# Designing a minibinder against KdsC

The target is the 3-deoxy-D-manno-octulosonate 8-phosphate phosphatase KdsC from Bacillales.

Target sequence: MREKAKKIKAFIMDVDGTLTDGKIYIGDKGEVFKAFNVKDGYGIKMLIENGITPIIITGRNSEIVKKRAEELNIKEVYQGIDNKVETYEQIKLNLGLKDEEFAFVGDDLNDYALMEKVGLKLVVNNCSEELVKIADYQSSLNGGEGAVRDVINRLLTAK

Starting binder sequence: GIKREEIDGVEVEYELVERDNGRYLIITLKYDDLKLKMEFLIDSEGEYWLVDAKINGEDPDDEELDKRIIEFINVIEKAKELFEEEEAQ

All structures here are predicted, and every effect on binding is judged from those models rather than measured.

## The binder's helix

In the starting design, our reference, binder Asp66 forms a salt bridge with target Lys23 and a hydrogen bond with target Tyr25, while binder Asn74 hydrogen-bonds to target Asp28. What is the expected effect of p.Asp66Trp + p.Asn74Phe?

It is expected to diminish binding greatly, and the variant cannot be placed reliably on the target. Bulky aromatics probably make poor substitutes for these small polar groups, though either change could be responsible.

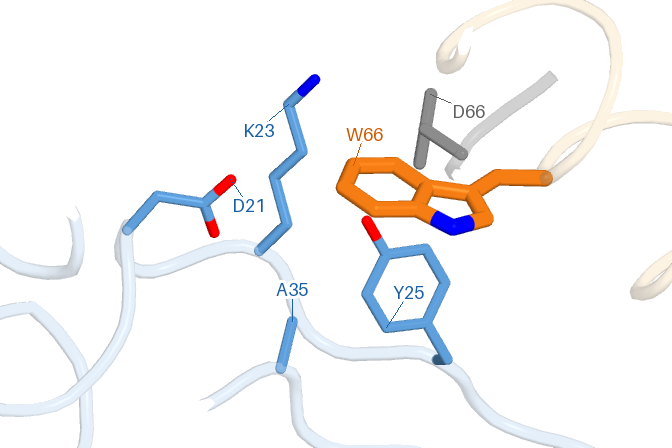
The p.Asp66Trp site near target Lys23 and Tyr25, with the old side chain gray, the new one orange and target residues blue. Here and below, any dashes link polar atoms that lie close in one sampled model; the description keeps to bonds found in a majority of the models.

Binder Glu77 lies against target Lys29 and Val32 and hydrogen-bonds to the Lys29 backbone; binder Lys80 bonds to the Val32 backbone. How would affinity compare after p.Glu77Gln + p.Lys80Tyr?

Predicted affinity is lower than that of the reference. No trustworthy binding arrangement emerges, so it is only a guess that the charged side chains grip this backbone better.

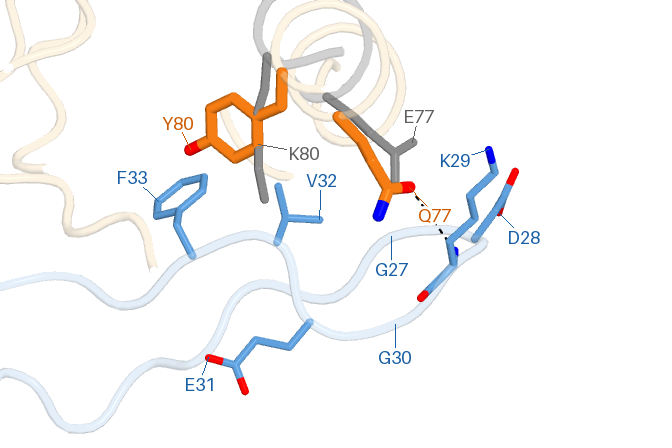
The p.Glu77Gln + p.Lys80Tyr changes beside target residues Gly27 to Phe33.

## Contacts around target Tyr42 and Lys67

Two binder loop residues, Ser44 and Asp59, respectively hydrogen-bond to target Glu63 and rest on target Tyr42. Is binding lost with p.Ser44Asp + p.Asp59Glu?

No, a large gain is predicted, and this variant becomes the reference. Asp44 forms a salt bridge with target Lys67. Glu59 stays on Tyr42 and also pairs with target Lys39 and Arg149, probably because its extra methylene brings the carboxylate within reach. The changes arrive together, so their shares are unknown.

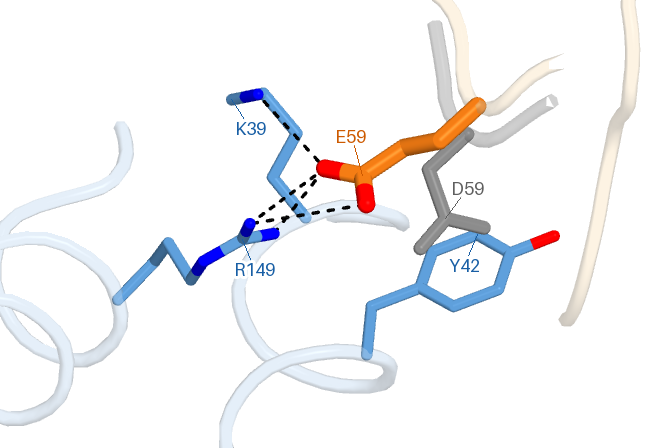
The p.Asp59Glu change with target Lys39, Tyr42 and Arg149.

Binder Asp44 now pairs with target Lys67, and binder Asp52, on a strand, touches and hydrogen-bonds to target Tyr42. Does p.Asp44Tyr + p.Asp52Trp favor or disfavor binding?

The prediction disfavors it. Tyr44 merely leans on target Glu63. Trp52 spreads across target Gly41, Tyr42, Lys45, Glu71 and Leu72, with a hydrogen bond to Glu71, but the broader contact apparently cannot repay the lost salt bridge and Tyr42 hydrogen bond.

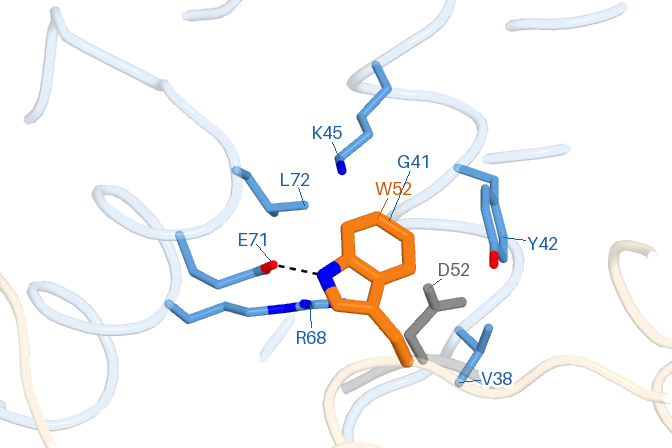
The p.Asp52Trp change among target Gly41, Tyr42, Lys45, Glu71 and Leu72.

The backbone of binder Ala53 hydrogen-bonds to target Tyr42, and binder Glu77 holds the backbone of target Lys29. Is p.Ala53Met + p.Glu77Tyr an improvement or a regression?

It is a predicted regression. Met53 only grazes target Val38, and Tyr77 touches Lys29 and Val32 without the hydrogen bond. Binder Val51 also loses its bond to target Arg68, and binder Glu81 its salt bridge to Lys29. Larger side chains seem to cost polar contacts while adding little packing.

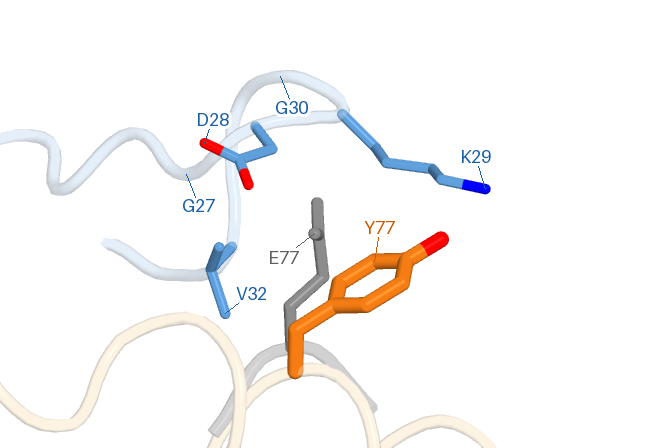
The p.Glu77Tyr change near target Asp28, Lys29 and Val32.

Binder Asn21 sits in a loop against target Glu70, while binder Glu59 bridges target Lys39 and Arg149. Could p.Asn21Asp + p.Glu59Asp boost affinity?

No, the model suggests a steep reduction. Asp21 puts a negative charge next to Glu70, and Asp59 loses the salt bridges and scarcely reaches target Tyr42. Repulsion and insufficient length may both contribute.

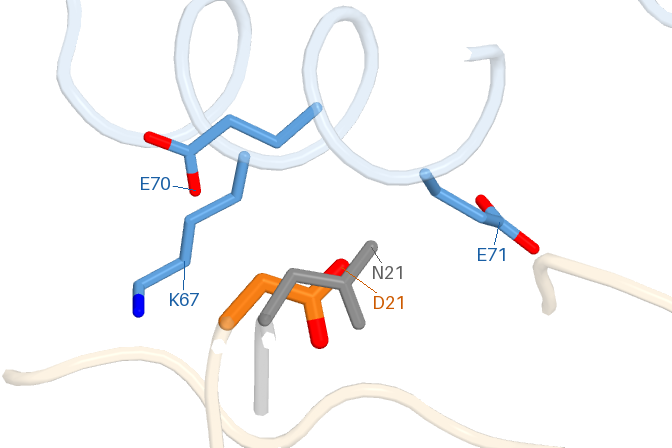
The p.Asn21Asp change with target Lys67, Glu70 and Glu71.

With binder Glu59 paired to target Lys39 and Arg149, and binder Glu77 bonded to the target's Lys29 backbone, what should we expect from p.Glu59Gln + p.Glu77Lys?

Binding is expected to fall sharply. Gln59 keeps Tyr42 and hydrogen-bonds to Arg149 on the target but cannot form salt bridges. Lys77 pairs with target Asp28, yet the backbone bond disappears, as do the links from binder Asn74 to Asp28 and binder Glu81 to Lys29. The new ion pair probably does not replace what the acids provide.

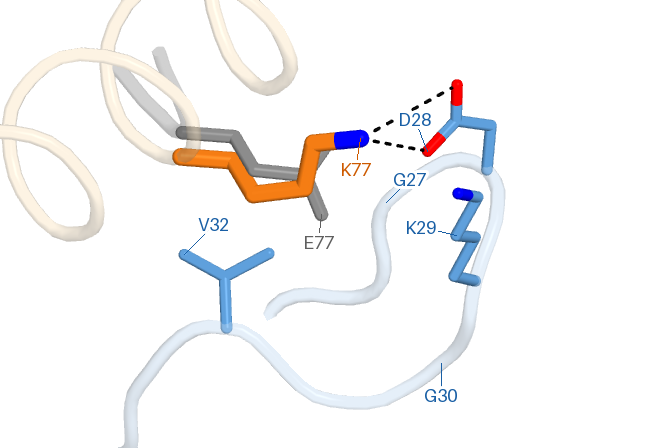
The p.Glu77Lys change near target Asp28, Lys29 and Val32.

## The helix and the segments leading into it

Binder Asp61 has no lasting target contact, while Asp62, at the start of the helix, hydrogen-bonds to target Asn37 and touches Lys39. How would a version differing only by p.Asp61Glu + p.Asp62Gln compare?

It has higher predicted affinity and becomes the reference. Glu61 just brushes Lys39, and Gln62 keeps the Asn37 bond. New hydrogen bonds join the backbone of binder Pro60 to Lys39, and binder Asn21 to the backbone of target Lys67. The changed side chains explain little themselves; the benefit may come from better seating overall.

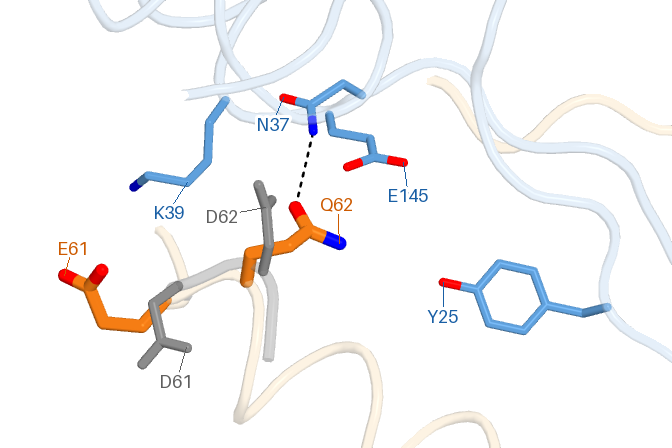
The p.Asp61Glu + p.Asp62Gln changes near target Asn37 and Lys39.

Binder Gln62 bonds to target Asn37, and binder Ile73 nestles against target Gly27 and Val32. Is binding lost with p.Gln62His + p.Ile73Lys?

Yes, predicted binding declines severely, leaving no dependable model of the complex. Forcing a charged lysine onto a nonpolar patch is a plausible cause, although His62 may also fit badly.

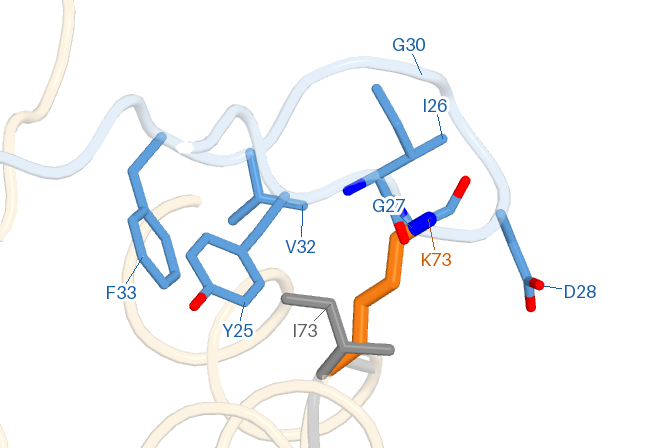
The p.Ile73Lys change laid onto the reference pose, near target Gly27, Val32 and Phe33.

Binder Glu59 pairs with target Lys39 and Arg149; binder Asp66 pairs with target Lys23 and hydrogen-bonds to Tyr25. Does p.Glu59Asp + p.Asp66His favor or disfavor binding?

It strongly disfavors predicted binding. Asp59 retains only its contact with target Tyr42, and His66 only its contact with Lys23. The salt bridge from binder Glu47 to target Lys34 also goes. Touching the target is probably not enough where these positions can offer charge pairing.

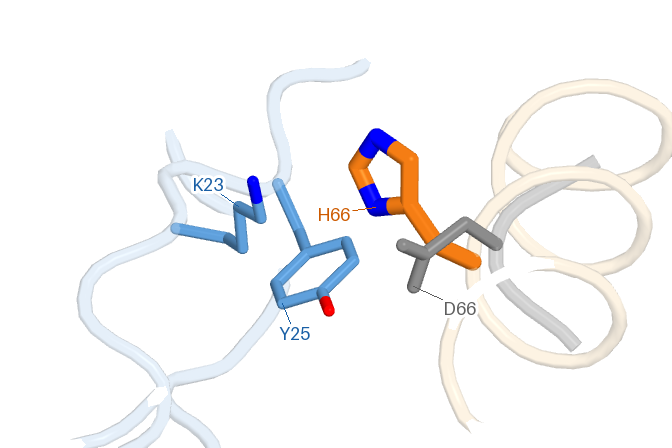
The p.Asp66His change with target Lys23 and Tyr25.

Binder Tyr48 lies on target Phe33 and pairs backbone to backbone with Lys34, while the backbone of binder Pro60 bonds to target Lys39. Does p.Tyr48Asp + p.Pro60Gln mark an improvement or a regression?

The model indicates a large regression. Asp48 preserves the strand pairing but gives up Phe33, and Gln60 loses the bond and hardly meets Lys39. The aromatic packing may matter, as may the rigidity proline gives its loop.

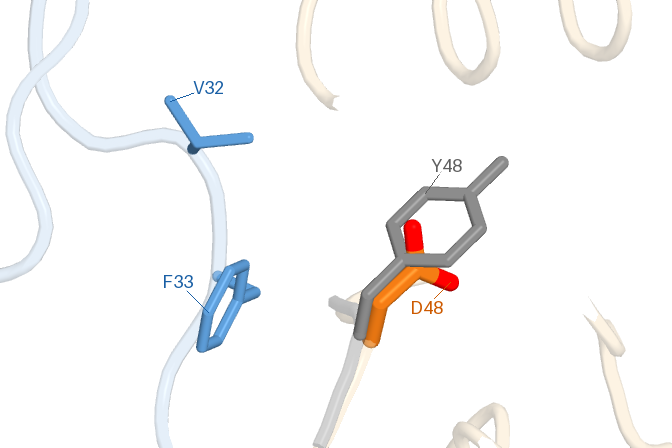
The p.Tyr48Asp change beside target Val32 and Phe33.

## The target's Asp28–Glu31 loop

Binder Glu47 forms a salt bridge with target Lys34 while lying near Glu31, and binder Asn74 hydrogen-bonds to target Asp28. Could p.Glu47Asp + p.Asn74Glu strengthen binding?

No, predicted binding stays about level, and the reference is kept. Asp47 preserves the salt bridge. Glu74 trades its hydrogen bonding for contact with the like-charged Asp28, which looks unfavorable; the contacts do not explain why this is tolerated.

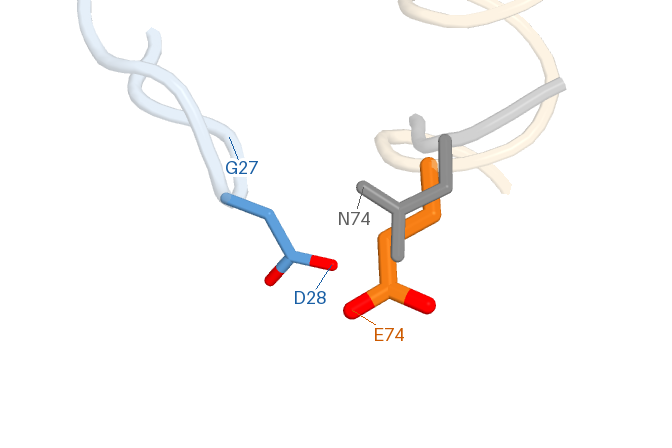
The p.Asn74Glu change with target Gly27 and Asp28.

Binder Glu77 now contacts target Gly27, Lys29 and Val32 and bonds to the backbone of Asp28 and Lys29, while binder Glu81 pairs with Lys29. What effect is expected from p.Glu77Val + p.Glu81Asp?

Much weaker binding is expected. Val77 touches only target Glu31, and Asp81 ends up near that same acid instead of Lys29. Valine cannot hydrogen-bond through its side chain and aspartate is shorter, which probably lets this loop slip.

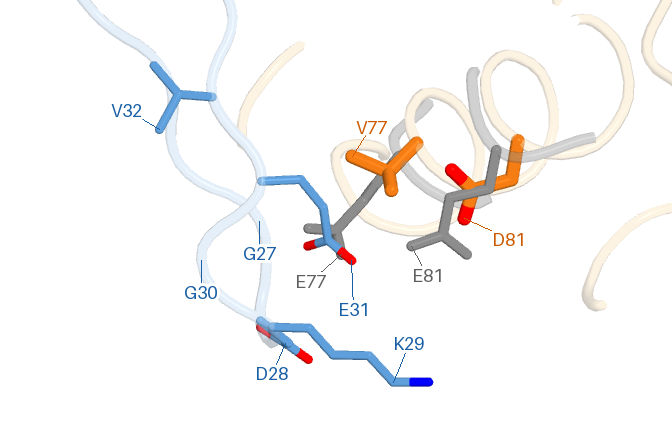
The p.Glu77Val + p.Glu81Asp changes near target Asp28, Lys29 and Glu31.

## The target's helices and central strand

Binder Asn21 hydrogen-bonds with target Lys67 and touches Glu70, and binder Leu41 rests on target Ile64 and Lys67. Where would p.Asn21Asp + p.Leu41Glu leave affinity?

Predicted affinity falls far below that of the reference. Both new acids form salt bridges with Lys67, but binder Asp44 loses its own. They may simply compete for one lysine, while Glu41 places a charge against nonpolar Ile64.

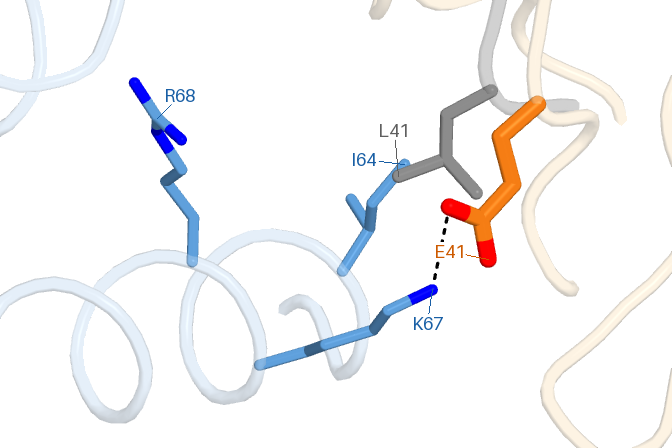
The p.Leu41Glu change with target Ile64, Lys67 and Arg68.

Binder Glu59 engages target Lys39, Tyr42 and Arg149, and binder Ile69 sits against target Tyr25 and Phe33. Is binding lost with p.Glu59Gln + p.Ile69Tyr?

Yes, a major decline is predicted, with no credible placement on the target. Gln59 lacks the charge for salt bridges, and Tyr69 may crowd the aromatic pair, but neither explanation can be checked.

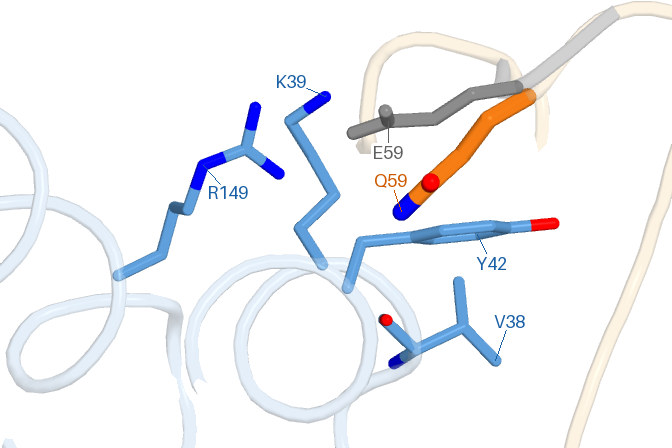
The p.Glu59Gln change laid onto the reference pose, near target Lys39, Tyr42 and Arg149.

Binder Asn21 bonds with target Lys67, and binder Glu59 with target Lys39 and Arg149. Is p.Asn21His + p.Glu59Asp favorable or unfavorable for binding?

It is computed to be very unfavorable. His21 lies against target Glu70 and Glu71 without bonding to Lys67. Asp59 again forms no salt bridge, and binder Pro60 loses its bond to Lys39. Every return to Asp59 accompanies a large drop, suggesting that length matters, though it is never tested alone.

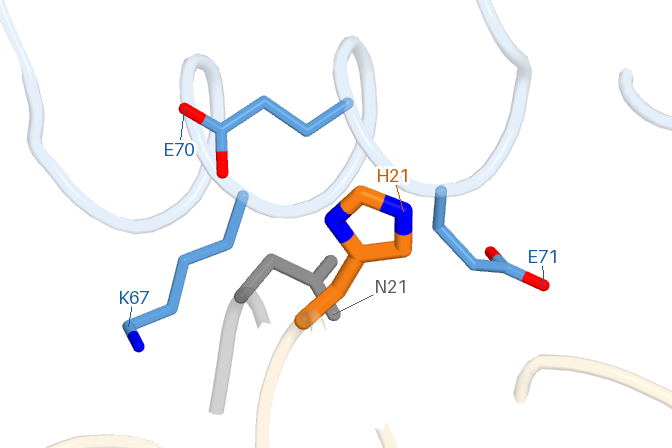
The p.Asn21His change with target Lys67, Glu70 and Glu71.

Binder Leu41 contacts target Ile64 and Lys67. Binder Leu50 contacts target Phe33, Ala35 and Val38, and its backbone pairs with Lys34 and Phe36. Is p.Leu41Lys + p.Leu50Glu a step forward or back?

It is a large predicted step back, and no convincing complex forms. Both changes put charges into largely nonpolar contacts, probably a costly burial, and Lys41 may also repel Lys67.

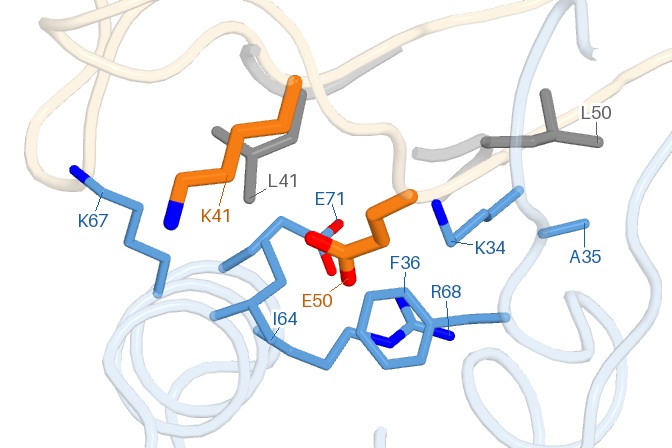
The p.Leu41Lys + p.Leu50Glu changes laid onto the reference pose, near target Ala35, Phe36, Ile64 and Lys67.

## The interface as a whole

The best design carries p.Ser44Asp + p.Asp59Glu + p.Asp61Glu + p.Asp62Gln. It has a confidently modelled interface and far better predicted binding than the start.

Final binder sequence: GIKREEIDGVEVEYELVERDNGRYLIITLKYDDLKLKMEFLIDDEGEYWLVDAKINGEEPEQEELDKRIIEFINVIEKAKELFEEEEAQ

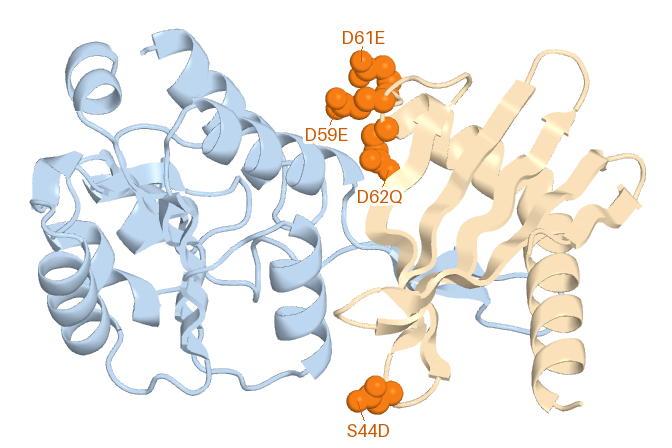
The final complex, with the target pale blue, the binder pale orange and side chains that differ from the start as orange spheres.

The predictions favor a binder strand, through Tyr48 and Leu50, paired with the backbone of target Lys34 and Phe36. Around it, they favor keeping nonpolar packing: binder Tyr48, Leu50 and Ile69 on target Phe33, binder Ile73 on target Val32, and binder Leu41 on target Ile64.

At the edges, they favor acids that reach the target's basic residues: binder Glu59 for Lys39 and Arg149, Asp44 for Lys67, Asp66 for Lys23, and Glu81 for Lys29. Hydrogen bonds from binder Glu77 to the target's Asp28–Lys29 backbone, Asn21 to target Lys67, and Gln62 to target Asn37 complete the set. Binder positions 47 and 74 appear more tolerant.

Because changes come in pairs, each preference is an inference. The models argue against shortening or neutralizing Glu59, replacing Glu77, burying charges in nonpolar patches, crowding acids around target Lys67, and trading polar contacts for aromatic bulk.